Client: My target is a DUF960 domain-containing protein from Enterococcus: MFQNKGQRYVTKGVMDSLPVELQALCWNLIDQNSQKQLPLDYLQIFEFSTEKGNQKLVHRQEEPEERKEYLISPKLRLKSVSQKIWVIDSGEYQTMLLPEEY

The starting binder is this nanobody: QVQLQESGGGLVQPGSSLRLSCAASGFTFSRSYMHWVRQAPGKGPEWVSIINPAGNYTNYATSVKGRFSISRDNPSKTLYLQMNSLRPEDSAVYYCARLLFRPKGNYIWIDFAYRGQGTQVTVSS

Modelled complex:
Amino acid sequence: MFQNKGQRYVTKGVMDSLPVELQALCWNLIDQNSQKQLPLDYLQIFEFSTEKGNQKLVHRQEEPEERKEYLISPKLRLKSVSQKIWVIDSGEYQTMLLPEEY
Amino acid sequence: QVQLQESGGGLVQPGSSLRLSCAASGFTFSRSYMHWVRQAPGKGPEWVSIINPAGNYTNYATSVKGRFSISRDNPSKTLYLQMNSLRPEDSAVYYCARLLFRPKGNYIWIDFAYRGQGTQVTVSS
């Protein structure tokens, strides 16, 4: 999964709720795992949360089960967000969306 | 050492096209996310477009979608913005910018570093 160089799409819901820098980070984390030839589930889950002024991100997948947690330190004054984001590989294209948009 | 130089701006009539270029040096261009942002007088910066290193992820602000096209040429370290059907509200200084992710253990630093001097686009009848 995520090996095809097809187009990548982002829904309006994601555009309205997640800064483009954090969107790009999600894509970058998928691409780093793909370059390491790790087995990737078709569904990549990103859970943004705020803890005491820190931006936290959990990146996980169900099959094979994997979970990584990050603290994000943006250089500029990015607004911290609490948001769940899905990225789905549909084969010929990939979509970043909110779970409620599935 | 990071340098970005925008060019291709000008004074044009509504409906015209322009192609902006951004020459990059001092970093690994082919591994960097690149942005276009613009700033009109008296306004804050407005994000315009983004492209990933491979070129298979692009996105646009709603105000320019369908009219603008971002592209890159990694061998020549050049970023482009094709602007079609220009409107007076597109008048601004246009900047290219690099986005960099710096992972260190469980921390990720997002470095929204460096833009050039900008290139002026003026759309006026």

Where does it sit?

Consultant: It covers a helical patch, including target V20, A24, L25 and N28, and the flanking strands. Binder CDR2 meets the strand carrying target R8, while CDR3 pairs its backbone with target L71 and S73. Numbering runs sequentially along each chain, without an antibody scheme. All structures and binding effects here are computed, not measured.

Client: Take the start as our baseline. What does F101W do?

Consultant: In CDR3, F101 rests on target A24, L25 and N28. The mutation is predicted to be harmless but no improvement, so the baseline stays. Tryptophan trades target A24 for L29, Q32 and Y70, while the pose shifts and binder N56 loses its hydrogen bonds. The gains and losses may cancel.

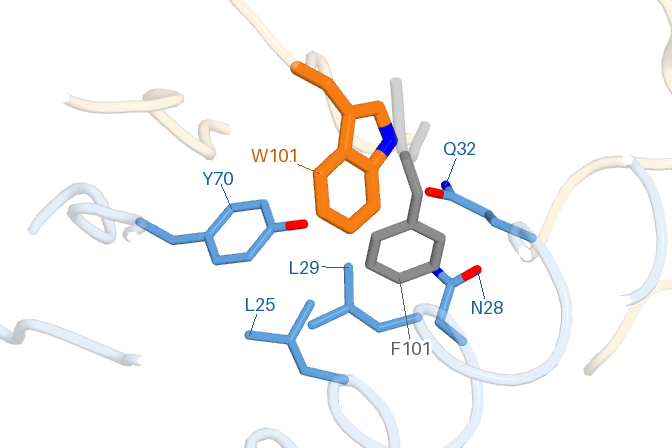
F101W beside target L25, N28 and Y70, with the old binder laid onto the new pose (old side chain gray, new orange, target blue). Only one of the repeated predictions is pictured each time, with dashes for its possible hydrogen bonds; the discussion ignores those that don't recur across predictions.

Client: What about W109P, where the CDR3 tryptophan lies against target S73?

Consultant: That is predicted to be very harmful, and no reliable pose emerges. Proline restricts the backbone, so it may disturb the strand pairing made by neighboring binder I108.

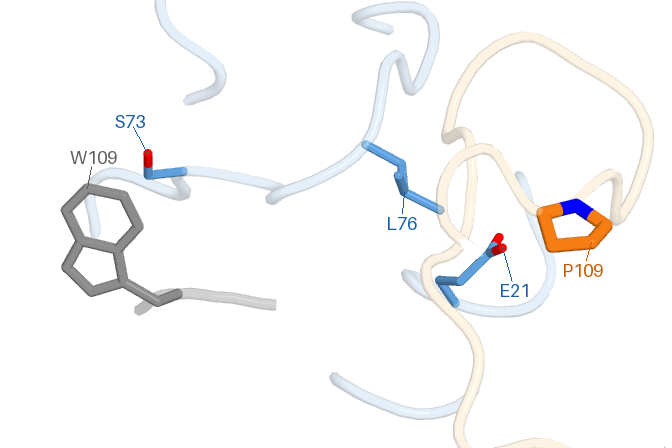
W109P laid onto the earlier pose, near target E21, S73 and L76.

Client: And F101V with W109S?

Consultant: These replace the rings touching the target helix and target S73, respectively. The pair is predicted to be harmful. Smaller side chains may cover too little surface, but the pose is uncertain and neither mutation can be blamed alone.

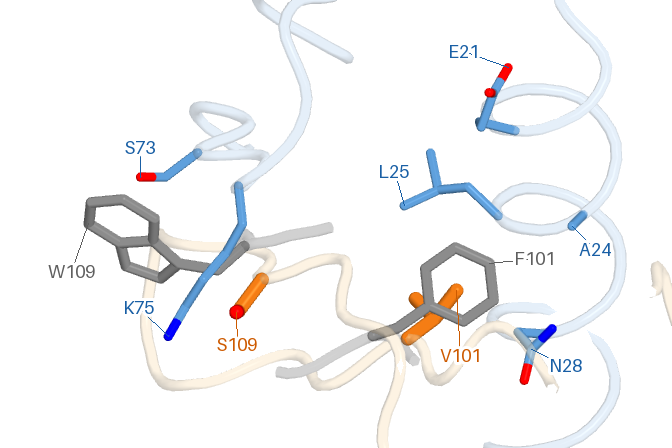
F101V and W109S with target A24, L25, N28 and S73.

Client: In CDR2, A54 only grazes target K5. How does A54S fare?

Consultant: It is predicted to be helpful and joins the baseline. Serine makes no consistent target contact, so the contacts don't explain the gain.

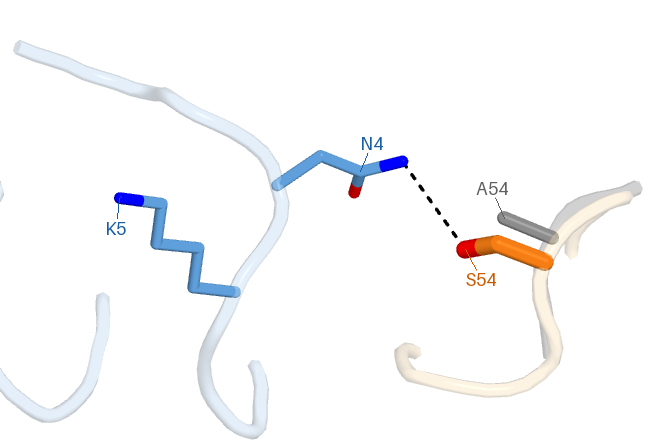
A54S near target N4 and K5.

Client: What happens with P103I and N106G together in CDR3?

Consultant: P103 has no lasting target contact, and N106 forms a backbone hydrogen bond with target L71. This variant is predicted to be very helpful, and both mutations carry forward. I103 meets target Y70, G106 keeps the backbone bond, and binder N59 gains a hydrogen bond to target Q23. Isoleucine may add hydrophobic packing while glycine eases the loop's turn, though this pair doesn't separate their contributions.

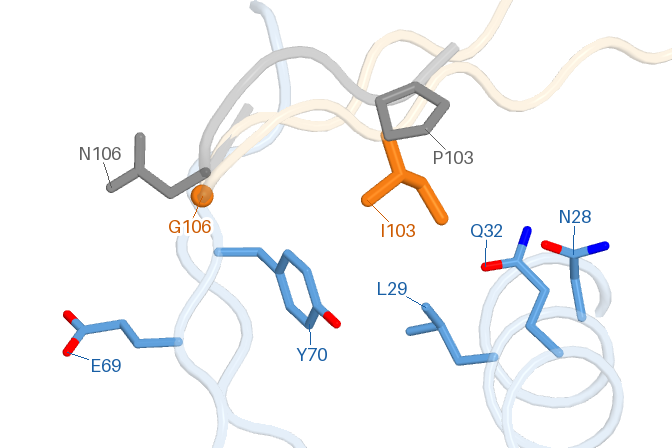
P103I and N106G with target L29, E69 and Y70.

Client: Suppose we then combine G106A and F112S.

Consultant: G106 has that backbone bond, while F112, further along CDR3, brushes target L76. Together they are predicted to be very harmful, leaving no dependable pose. The turn may need glycine, or the phenylalanine may support the loop, or both.

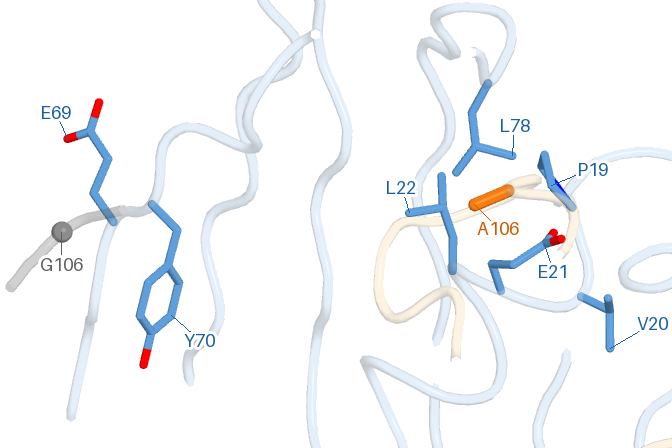
G106A laid onto the earlier pose, with target residues including E69 and Y70.

Client: How about W109Y, at the contact with target S73?

Consultant: The swap is predicted to be neutral and isn't kept. Tyrosine touches the same serine, suggesting that a smaller aromatic ring can do this job.

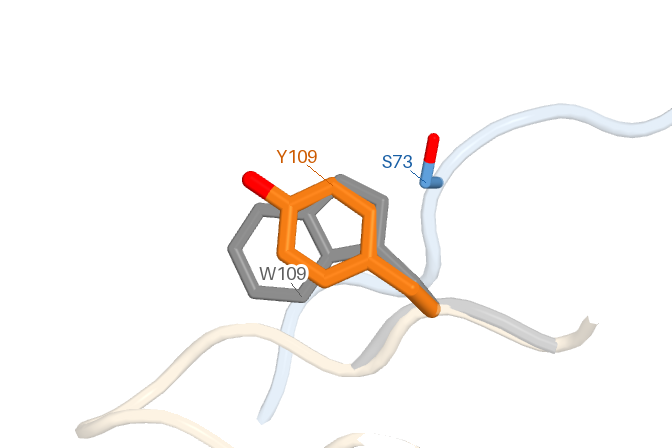
W109Y beside target S73.

Client: In CDR1, Y33 lies against target A24 and N28. What does Y33M do?

Consultant: It is predicted to be strongly harmful. Methionine touches target V20 instead, and binder N56 loses its contacts with target Q7 and R8, although binder D111 gains a salt bridge to target K75. The tyrosine ring may help position CDR2 against its strand.

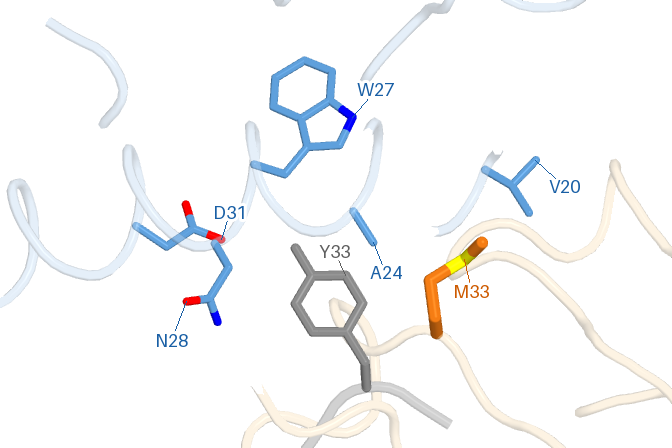
Y33M among target V20, A24, W27 and N28.

Client: And Y33P combined with I110L?

Consultant: Y33 has those same helix contacts, and I110 in CDR3 touches target L76. This variant is also predicted to be very harmful. P33 and L110 only skim target A24 and L78, respectively. The pose moves, making some new contacts but breaking hydrogen bonds from binder N56 to target G6 and Q7. Either mutation could be unseating the binder.

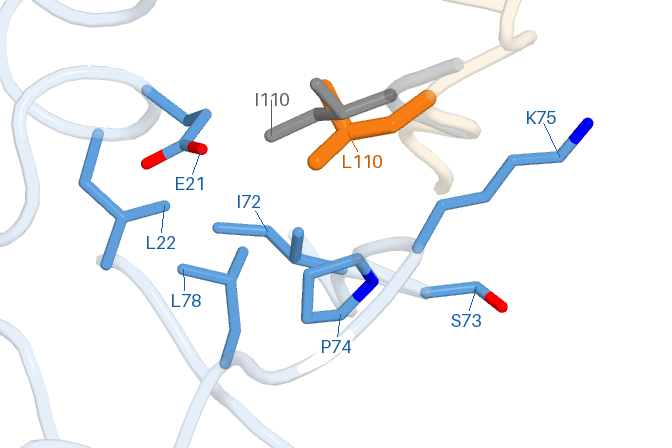
I110L with target I72, S73 and L78.

Client: A113 in CDR3 has no regular partner on the target. What about A113D?

Consultant: Aspartate there is predicted to be helpful, so it enters the baseline. It finds no regular partner either. An effect on loop shape or overall charge is possible, but the contacts offer no explanation.

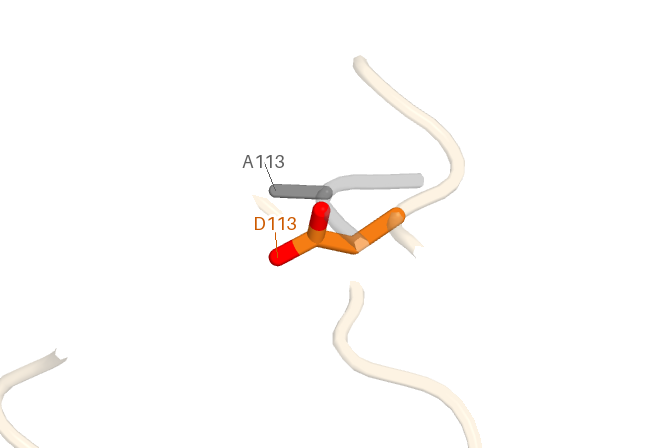
A113D, with no target residue close enough to draw.

Client: What does Y33P do alone on this baseline, where Y33 touches target A24?

Consultant: It is predicted to be harmful. Proline reaches target V20 and A24, yet binder N56 loses its backbone bond with target R8, and binder Y57 leaves target R8 and W27. As with methionine, removing the tyrosine seems to loosen CDR2.

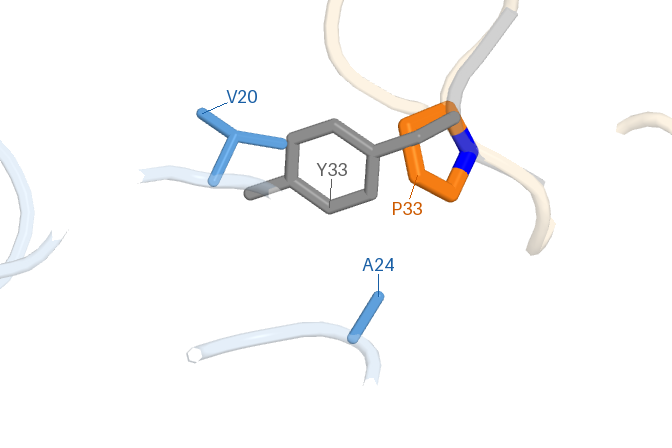
Y33P near target V20 and A24, with the old binder laid onto the new pose.

Client: And F101L, replacing the ring on target A24, L25 and N28?

Consultant: Leucine is predicted to be harmful. It keeps target L25 and N28 but loses A24, and a new hydrogen bond from binder N56 to the backbone of target K5 doesn't compensate. Tryptophan also loses that alanine yet is tolerated, so a broad aromatic surface probably matters more than any one contact.

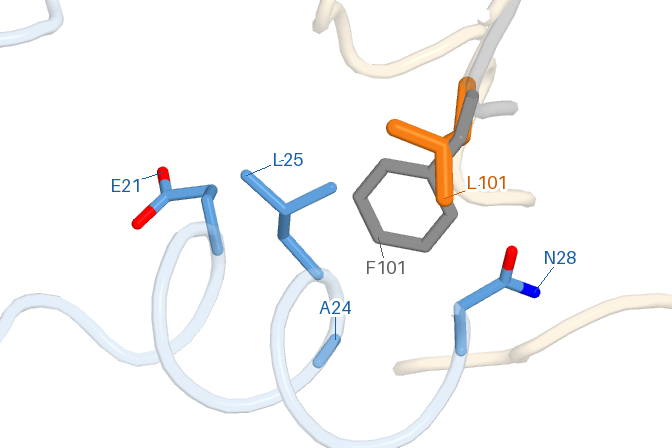
F101L against target A24, L25 and N28.

Client: Y107 in CDR3 leans on target L71. How does Y107V compare?

Consultant: That one is predicted to be harmless, with no gain to keep. Valine makes only glancing contact with target L71 and S73, and binder I110 comes off target I72. The ring appears dispensable, perhaps because backbone bonds hold this stretch.

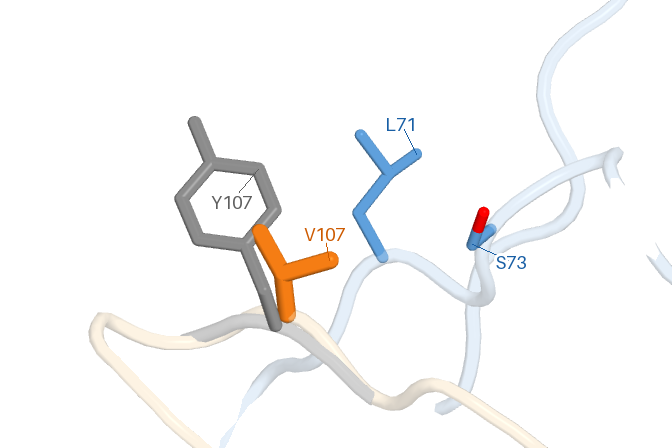
Y107V beside target L71 and S73.

Client: What about I103L with D111G?

Consultant: In CDR3, I103 touches target Y70 and D111 forms a salt bridge with target K75. The combination is predicted to be harmful. Leucine keeps target Y70 and adds L29, while glycine gives up the bridge and just brushes target L76. Binder W109 now touches target K75. The lost charge pair or a floppier loop is a plausible cause, but the leucine can't be cleared.

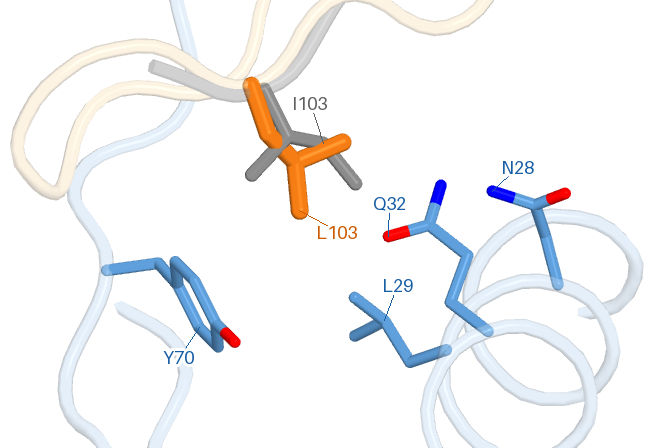
I103L with target N28, L29, Q32 and Y70.

Client: And N56D in CDR2?

Consultant: N56 hydrogen-bonds to the backbones of target G6 and R8 and also rests against that arginine. The mutation is predicted to be harmful. Aspartate exchanges those contacts for a salt bridge with target K5, and binder Y57 loses its hydrogen bond to target Q23. Unlike asparagine, aspartate has no side-chain hydrogen bond donor, which may explain the poorer fit.

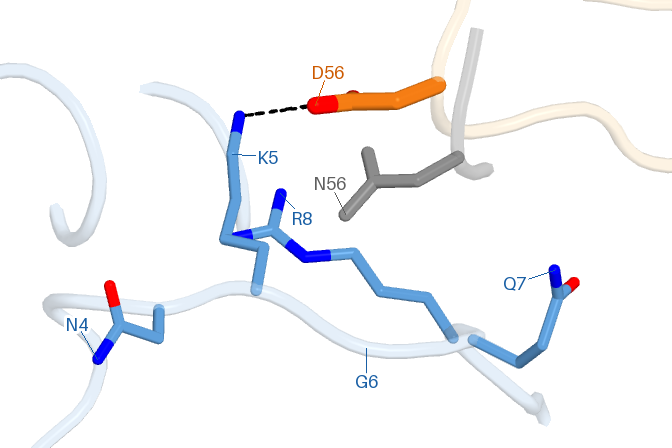
N56D beside target K5, G6 and R8.

Client: What if I103P restores the original proline where isoleucine meets target Y70?

Consultant: Going back is predicted to be harmful. Proline makes no sustained target contact, and binder I108 loses target I72. Because G106 remains, this isolates a contribution from I103, probably through its packing on the tyrosine.

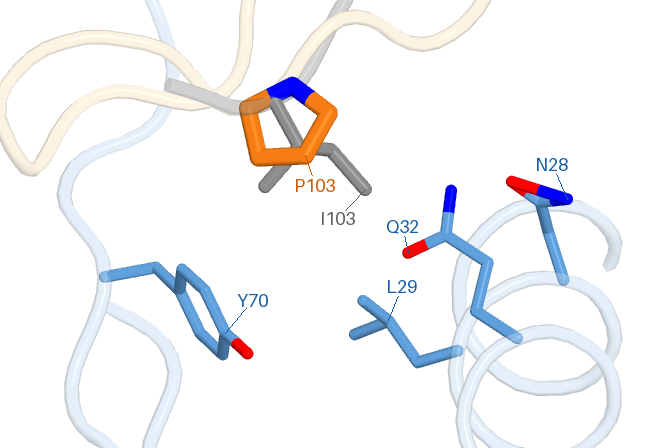
I103P near target L29, Q32 and Y70.

Client: How does Y107R fare at the contact with target L71?

Consultant: It is predicted to be harmful. Arginine still touches that leucine and forms salt bridges with target E51 and E69, but it also approaches target K56. Repulsion from the lysine, or the cost of shedding water from charged groups, may outweigh the bridges.

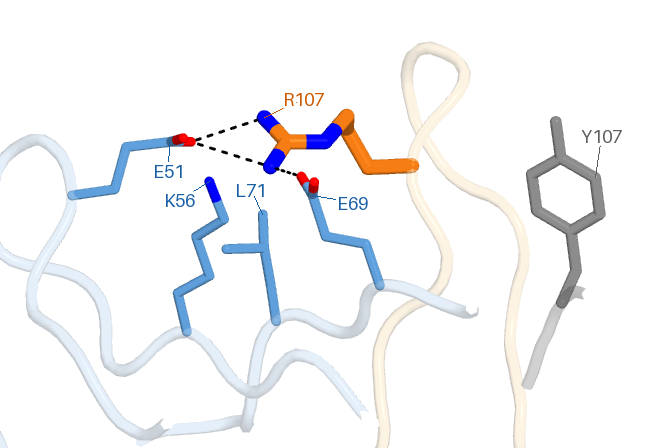
Y107R with target E51, K56, E69 and L71, the old binder laid onto the new pose.

Client: And N52D together with Y107M?

Consultant: N52 in CDR2 lightly touches target R8, and Y107 sits on target L71. The pair is predicted to be neutral, so the baseline stands. D52 forms a salt bridge with target R8 but lies near target D31, a like charge that may offset it. M107 covers target L71 and S73, consistent with that position accepting different uncharged side chains.

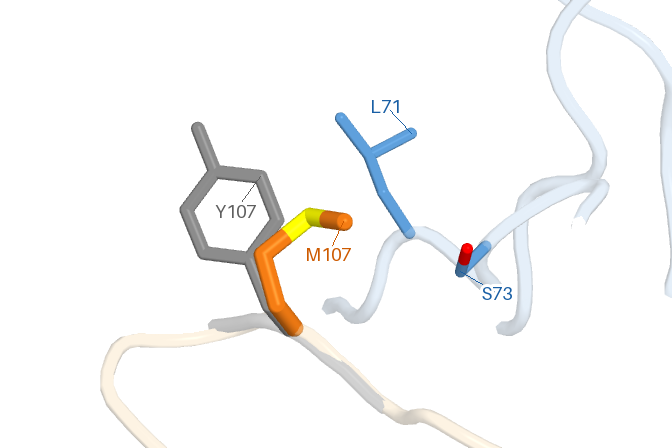
Y107M against target L71 and S73.

Client: What about N52T with Y57A?

Consultant: Alongside the light contact from N52, Y57 in CDR2 lies against target R8, V10 and W27 and hydrogen-bonds to target Q23. This variant is predicted to be very harmful. The pose shifts, both new residues settle on target M15, and binder N56 loses its bonds to target G6 and R8. Losing the tyrosine's broad contact is the likelier cause, though neither mutation appears alone.

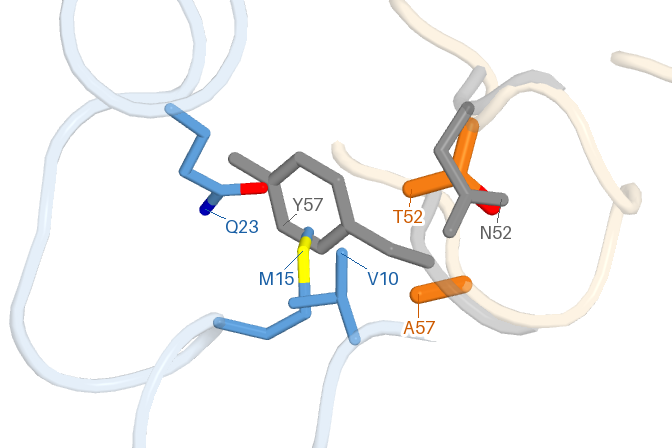
N52T and Y57A near target V10, M15 and Q23, with the old binder laid onto the new pose.

Client: Which design comes out best overall?

Consultant: The one carrying A54S, P103I, N106G and A113D. It is predicted to be far better than the start, with a confidently modelled interface: QVQLQESGGGLVQPGSSLRLSCAASGFTFSRSYMHWVRQAPGKGPEWVSIINPSGNYTNYATSVKGRFSISRDNPSKTLYLQMNSLRPEDSAVYYCARLLFRIKGGYIWIDFDYRGQGTQVTVSS

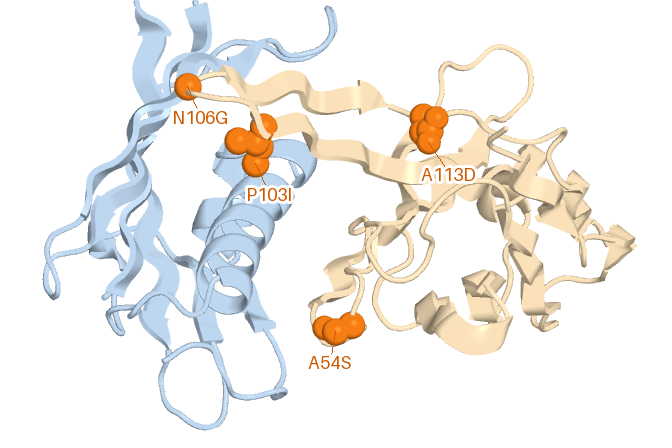
The final complex, with the target pale blue, the binder pale orange and the changed side chains as orange spheres.

Client: So what does this target want from a binder?

Consultant: The predictions favor aromatic rings at binder 33 and 101 over the target helix, with an anchor on each side. In CDR2, that means the neutral amide of N56 by target G6 and R8, and probably the ring of Y57 against target V10 and W27. In CDR3, it means backbone pairing from G106 and I108 to the target's L71 to S73 stretch, hydrophobic I103 on target Y70, and possibly acidic D111 opposite target K75. Serine at binder 54 and aspartate at 113 are favored too, without steady contacts.

There is some freedom: binder 107 accepts valine or, alongside N52D, methionine, 109 accepts tyrosine, and 101 accepts tryptophan. The predictions disfavor proline at binder 33, 103 or 109, methionine at 33, and leucine at 101. They also disfavor aspartate at 56 and arginine at 107, even though both form new salt bridges.